Our target is the ribosomal-processing cysteine protease Prp from Agathobacter, possibly just one domain of it: MIQISIDNDAITIDGHSEDAPHGQSVPCEAVTVLVNTYIASLAEYKEPKYELWSGHFAIKLDLIKYLEGTILTRAFKAGLEMVAQAYPEYISMI

Our starting binder is a nanobody, numbered sequentially along its chain rather than by an antibody scheme: QVQLVESGGGLVQAGGSLRLSCAASGFTFSIAVMAWYRQAPGKEREWVAAIRWSTGITRYADSVKGRFTISRDNAKNTVYLQMNSLKPEDTAVYYCNVLTLGSSRWFEQYWGQGTQVTVSA

Predicted structure:
């Protein structure tokens, strides 16, 4: 189960999908692409500060309150909501 | 293996210019965001400028806008920082950085060893 937590101060994503071996899970790959796109886009504007390792992503939102950061964050949240709705057995919004 | 090698640092008088170079290899350039950072003694590392390799779109910190220009040379796999109208507060170690896809399939940051820039009054 992948668990996504979104609040005003942070976005946190923890866990793994149990539907396939690592690197072959569609729910895991979808989340991976969203995270990679988010941090690469933020890096174009300012250094992103985040935690990232196997089964864990976290970012504090206080450092990305500039205009472009808020736009990118909204797009990322929308993407996370979409994949959670697409894979409800494997991805949970909490 | 990602390699980033900075050069072009040195001592310069206030109002002068320097051009930093970062020779880069060992990663997929088309998805990379490359940047210059700087760190003065006793201060936190500061983002200075960034370029998205694929599009050439550039961004700058407010403190350097109009004075510094980041650019790339696709043929040489090199990123530059042209620094004009230098001020003593620009004194720092300047680091080349790339954010690109790592072997783990996550985007990862990689750093050069840095080049010293000293601006005398």

The site follows a target helix from Glu29 through Asn36, Ile39 and Ala40 to Glu44 and Tyr45, then continues along a loop to a strand carrying Leu52. The binder's CDR3 meets the early part of that helix and the strand, while CDR1, CDR2 and the framework gather around its far end. Every structure and binding outcome here is computed, and none has been measured.

## Trial 1: position 106

We begin with W106I in CDR3, where the tryptophan rests against the target's Thr32, Val35 and Leu52. Binding is predicted to hold steady versus the working design, so we keep the starting sequence. Isoleucine leaves the helix and lies along the target's Leu52, Trp53 and Ser54. The strand apparently offers enough to replace what is lost.

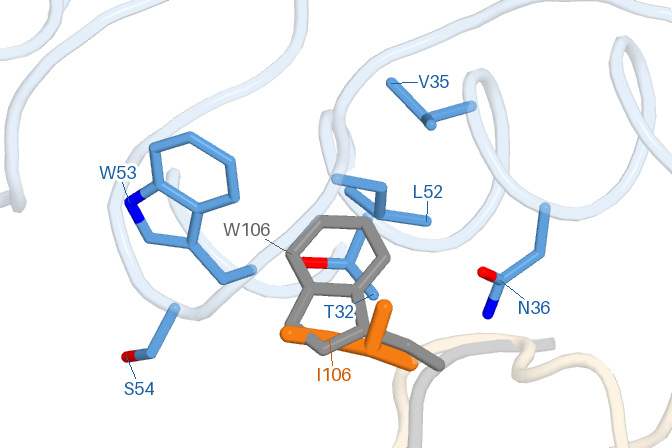
W106I near the target's Thr32, Val35 and Leu52, with the old side chain gray, the new one orange and target residues blue. Throughout, dashed lines are the polar contacts of just the one model drawn; the description keeps to bonds found in a majority of the models.

## Trial 2: positions 57 and 105

Next comes I57A/R105L. Ile57 in CDR2 has no steady target contact, while Arg105 in CDR3 forms a salt bridge with the target's Glu29 and a backbone hydrogen bond to Asn36. The pair is predicted to be very unfavorable for binding. No reliable pose emerges. Losing the salt bridge is a plausible cause, though the edits are not separated.

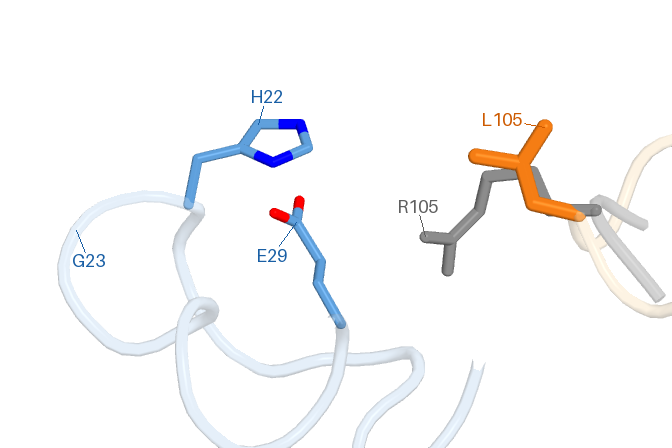
R105L with the target's His22, Gly23 and Glu29.

## Trial 3: positions 59 and 106

R59Y/W106D replaces that same tryptophan along with CDR2's Arg59, which leans on the target's Glu44 and Tyr45 and hydrogen-bonds to the latter. When evaluated, the edits hurt predicted binding badly. The binder cannot be placed with confidence. Either removing a positive charge near glutamate or putting a carboxylate against nonpolar surface could be responsible.

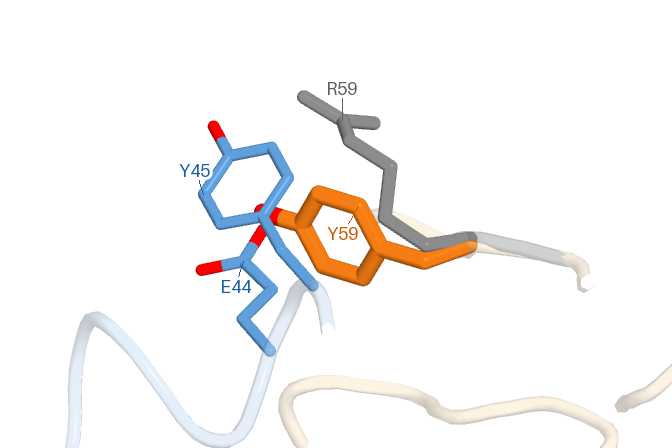
R59Y, laid onto the earlier design's pose, beside the target's Glu44 and Tyr45.

## Trial 4: position 59

Now take R59Y alone, changing the arginine beside the target's Glu44 and Tyr45. This variant's predicted binding is far weaker than the working design's, and its pose is again uncertain. So this edit suffices to explain the previous result, leaving Asp106 unjudged. A rigid, neutral ring probably cannot replace arginine's reach and charge.

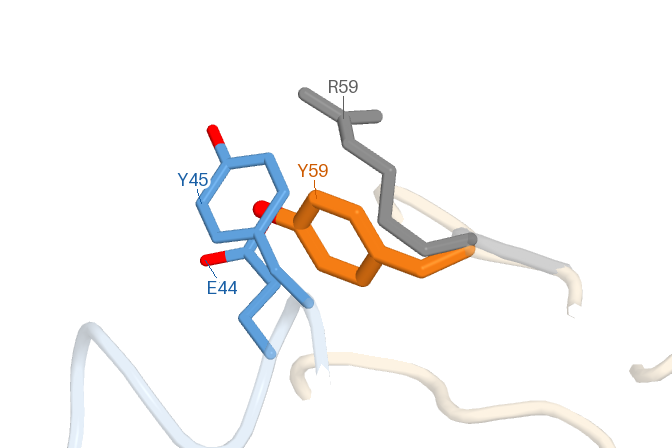
R59Y alone, overlaid on the earlier design's pose, with the target's Glu44 and Tyr45.

## Trial 5: position 106

W106Y puts a smaller aromatic where tryptophan meets the target's Thr32, Val35 and Leu52. Modelled binding holds steady, and the working design stays as it is. Tyrosine retains Thr32 and Leu52, gives up Val35 and reaches Trp53 and Ser54. This position seems to accept quite different shapes.

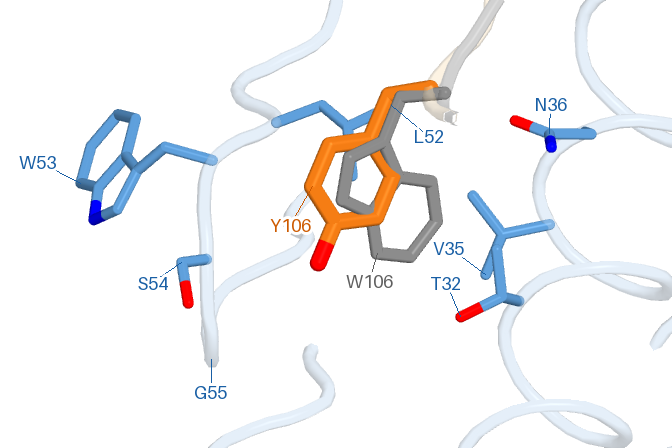
W106Y among the target's Thr32, Val35, Leu52, Trp53 and Ser54.

## Trial 6: position 107

Moving along CDR3, we have F107L. The phenylalanine covers the target's Asn36, Ile39 and Ala40, and its backbone hydrogen-bonds to Asn36. The edit is predicted to be strongly favorable for binding, and it enters the working design.

Leucine keeps those same contacts, but the surroundings shift. The binder's Trp47 gains a hydrogen bond to the backbone of the target's Ala43 and contact with Glu44, while the binder's Arg52 loses its hydrogen bond to the backbone of Ala40. Perhaps the smaller side chain lets the whole nanobody settle more comfortably against the helix.

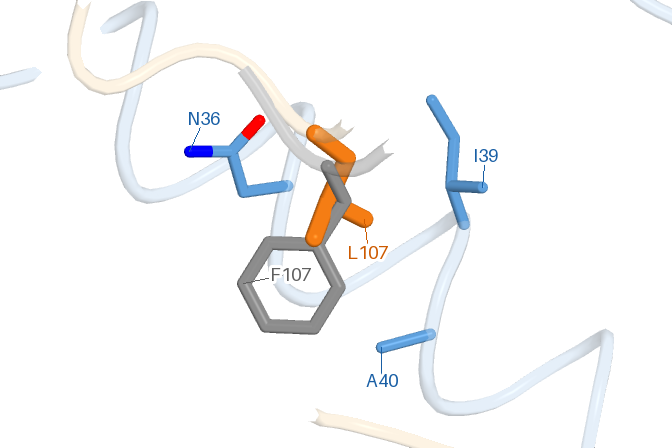
F107L against the target's Asn36, Ile39 and Ala40.

## Trial 7: positions 106 and 107

W106F/L107W changes both neighbors, the tryptophan by the target's Leu52 and the leucine over Asn36, Ile39 and Ala40. On evaluation, the pair sharply hurts computed binding. There is no dependable pose to inspect. Since position 106 has tolerated tyrosine, suspicion falls on the bulk of Trp107.

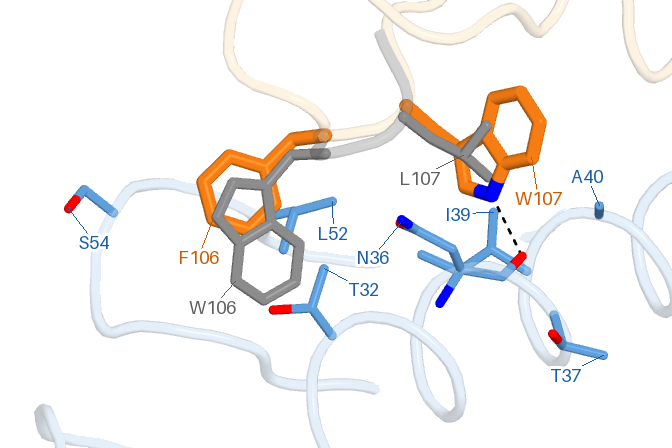
W106F/L107W near the target's Thr32, Asn36, Ile39, Ala40 and Leu52.

## Trial 8: positions 50 and 101

In A50V/L101F, the CDR2 alanine touches the target's Glu44, and the CDR3 leucine only grazes Asn36. Binding of this variant is predicted to be much weaker than that of the working design. Both new residues keep those partners, but the binder's Trp47 loses its hydrogen bond to the target's Ala43, and other contacts rearrange. Valine may crowd the helix end, although the contacts do not settle the cause.

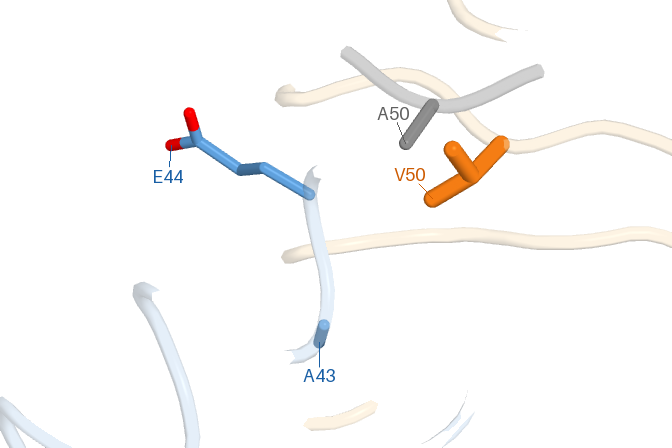
A50V beside the target's Ala43 and Glu44.

## Trial 9: positions 57 and 106

I57E/W106L changes an isoleucine without a steady partner and the tryptophan on the target's Thr32, Val35 and Leu52. Predicted binding improves over the working design, and we carry both edits forward with Leu107.

Leu106 lies against the target's Leu52 and Trp53, a reasonable home for an aliphatic side chain. Glu57, however, sits near the target's Glu44, where like charges should repel. The contacts do not really explain the gain, and neither edit can claim it alone.

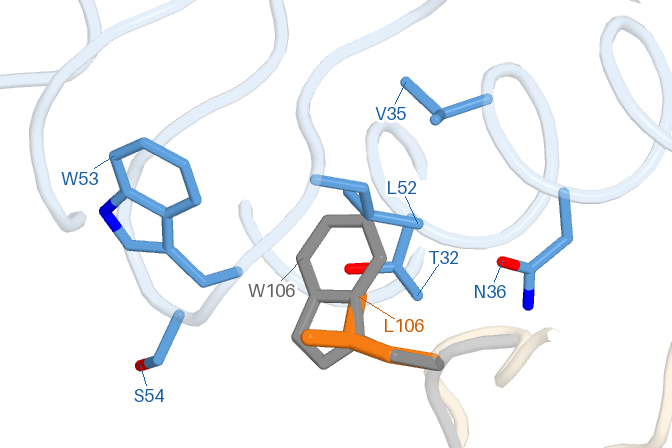
W106L with the target's Thr32, Val35, Leu52 and Trp53.

## Trial 10: positions 29 and 106

F29D/L106I alters CDR1's Phe29, which has no steady target contact, and the leucine on the target's Leu52 and Trp53. The combination is expected to be highly unfavorable for binding. Ile106 touches the target's Leu52 and Ser54, and the binder's Leu107 slips off Ala40. Asp29 makes no steady contact either, but phenylalanine here commonly supports the CDR1 fold, so the damage could be indirect.

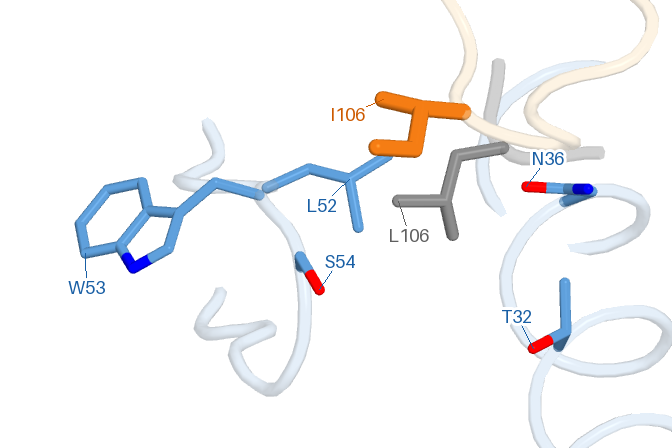
L106I next to the target's Leu52, Trp53 and Ser54.

## Trial 11: position 33

With V33D, we change the CDR1 valine that sits against the target's Ala40 and Glu44. The evaluation predicts that this hurts binding severely. No convincing pose is found. Aspartate would press a negative charge against a methyl group and another carboxylate, which is probably costly.

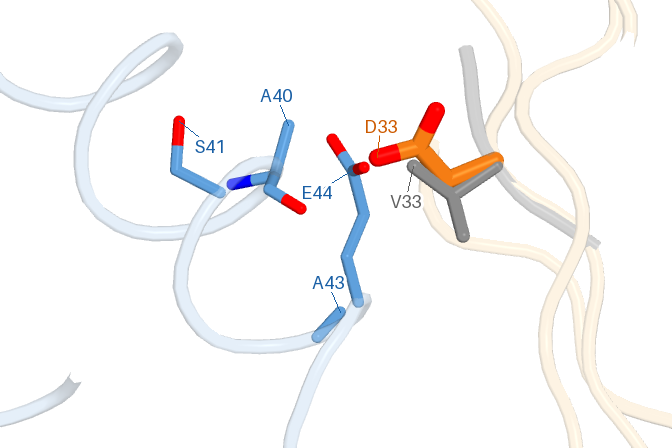
V33D, placed on the earlier design's pose, near the target's Ala40, Ala43 and Glu44.

## Trial 12: positions 101 and 107

L101K/L107Y replaces one leucine that brushes the target's Asn36 and another that covers Asn36, Ile39 and Ala40. This variant's modelled binding falls far below the working design's. The pose changes, and Lys101 finds no steady partner. Tyr107 keeps the backbone bond to Asn36 but moves to the target's Tyr50 and Leu52, hydrogen-bonding to Tyr50. That new bond apparently does not make up for the rearrangement.

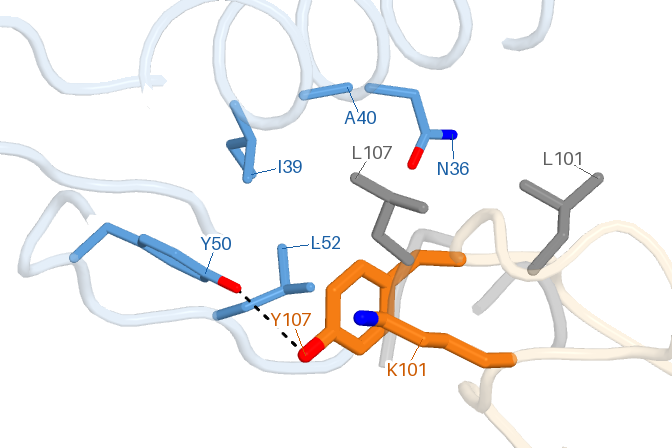
L101K/L107Y with the target's Asn36, Ile39, Ala40, Tyr50 and Leu52.

## Trial 13: positions 52 and 59

R52K/R59I edits both CDR2 arginines. Arg52 forms a salt bridge with the target's Glu44, while Arg59 lies along Glu44 and Tyr45 and now pairs with Glu68. Predicted binding deteriorates steeply, leaving no trustworthy pose. Isoleucine cannot pair with glutamate, which fits the earlier loss at position 59. Whether lysine alone would serve at 52 remains open.

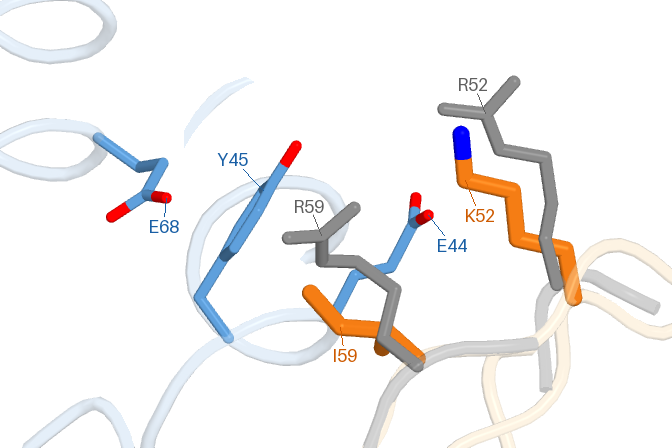
R52K/R59I, superimposed on the earlier design's pose, by the target's Glu44, Tyr45 and Glu68.

## Trial 14: positions 33 and 107

V33P/L107I changes the valine by the target's Ala40 and Glu44 and the leucine by Asn36, Ile39 and Ala40. The pair is computed to be deeply unfavorable for binding, and its placement is unresolved. Proline constrains the backbone, and isoleucine branches closer to it than leucine does. Either might spoil the fit despite staying nonpolar.

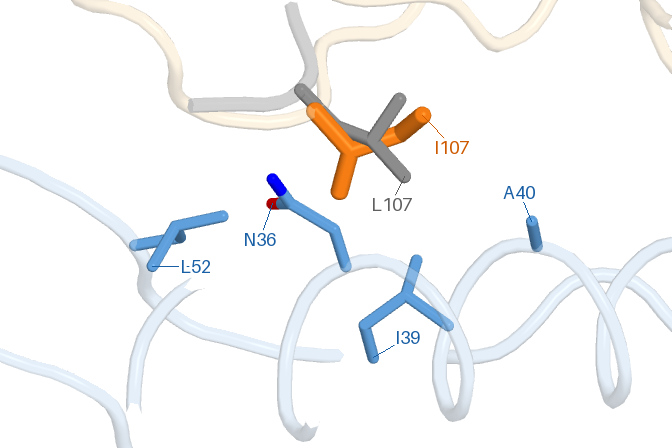
L107I near the target's Asn36, Ile39, Ala40 and Leu52.

## Trial 15: positions 59 and 107

R59S/L107S shortens the arginine paired with the target's Glu68 and the leucine over Ile39 and Ala40. When assessed, these edits greatly hurt predicted binding. The complex takes no well-defined arrangement. Serine is probably too short and polar for the leucine's job, and it lacks the arginine's charge.

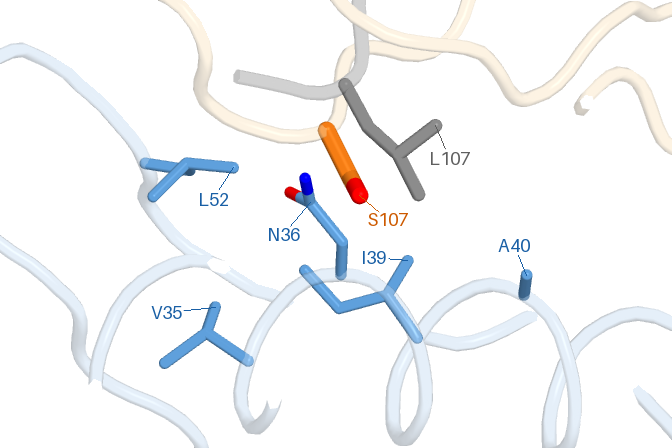
L107S, set onto the earlier design's pose, with the target's Asn36, Ile39 and Ala40.

## Trial 16: position 33

V33H returns us to the valine against the target's Ala40 and Glu44. Here predicted binding is weaker than the working design's. Histidine touches the target's Ala43 and Glu44 and hydrogen-bonds to the Ala43 backbone, but it leaves Ala40, and the binder's Ala50 loses Glu44. As with aspartate, a polar group seems a poor exchange for compact nonpolar packing.

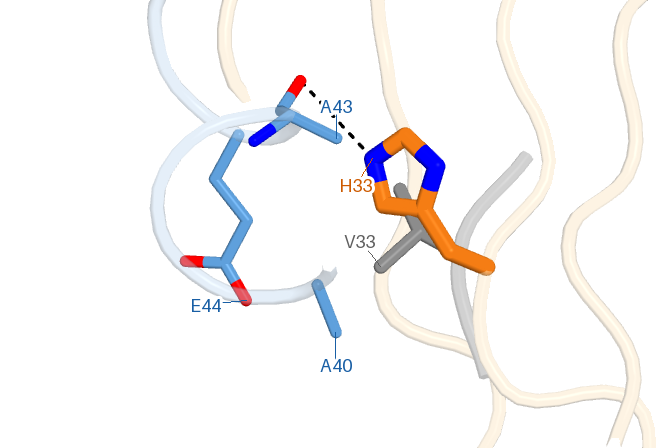
V33H beside the target's Ala40, Ala43 and Glu44.

## Trial 17: positions 99 and 105

L99P/R105L lies within CDR3. Leu99 lightly touches the target's Ile39, Ala40, Ala43 and Tyr50. Arg105 pairs with Glu29, hydrogen-bonds to the Gly23 backbone and bonds to Asn36 through its own backbone. Expected binding deteriorates drastically, with no credible pose. R105L again accompanies a large loss, but proline could also distort the loop.

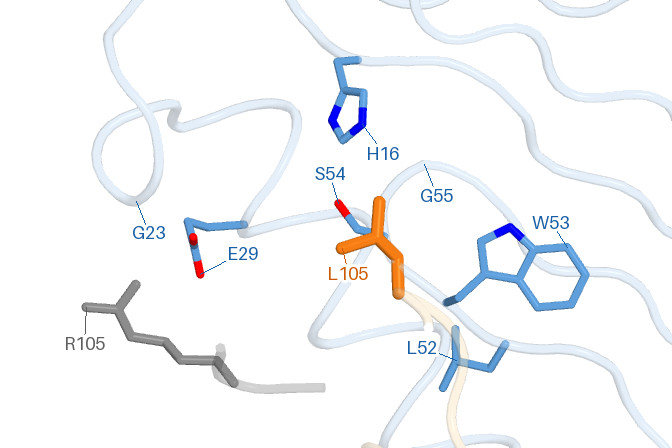
R105L, mapped onto the earlier design's pose, near the target's Gly23, Glu29 and Leu52.

## What this target wants

The best design carries I57E/W106L/F107L and is predicted to bind far better than the start, with a confidently modelled interface: QVQLVESGGGLVQAGGSLRLSCAASGFTFSIAVMAWYRQAPGKEREWVAAIRWSTGETRYADSVKGRFTISRDNAKNTVYLQMNSLKPEDTAVYYCNVLTLGSSRLLEQYWGQGTQVTVSA

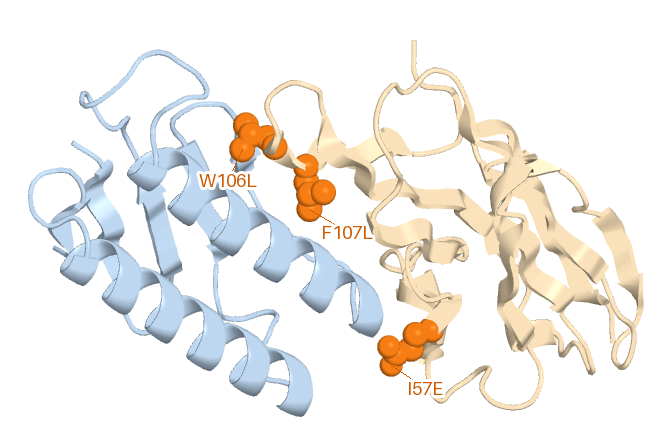
The whole final complex, with the target pale blue, the binder pale orange and side chains that differ from the start as orange spheres.

The predictions favor compact nonpolar side chains against the target's helix. The clearest case is leucine at binder position 107, covering Ile39 and Ala40 while its backbone bonds to Asn36. Valine suits binder position 33. Position 106 is more forgiving, accepting several hydrophobic shapes against the target's Leu52.

Around that center, they favor positive charges facing the target's glutamates: binder Arg59 by Glu44 and Glu68, Arg52 by Glu44, and Arg105 by Glu29. Only Arg59 is tested alone. The binder's framework contributes untested contacts too, with Trp47 at the helix end and Tyr37, Arg45 and Trp111 around the target's Glu47. The binder's Glu57 is retained without a demonstrated benefit of its own.

The predictions argue against tyrosine at binder position 59 and aspartate or histidine at 33. More tentatively, because the evidence comes from paired edits, they discourage replacing Leu107, enlarging Ala50, or giving up Phe29 or Arg105. Throughout, a close fit to the helix seems to matter more than an added hydrogen bond.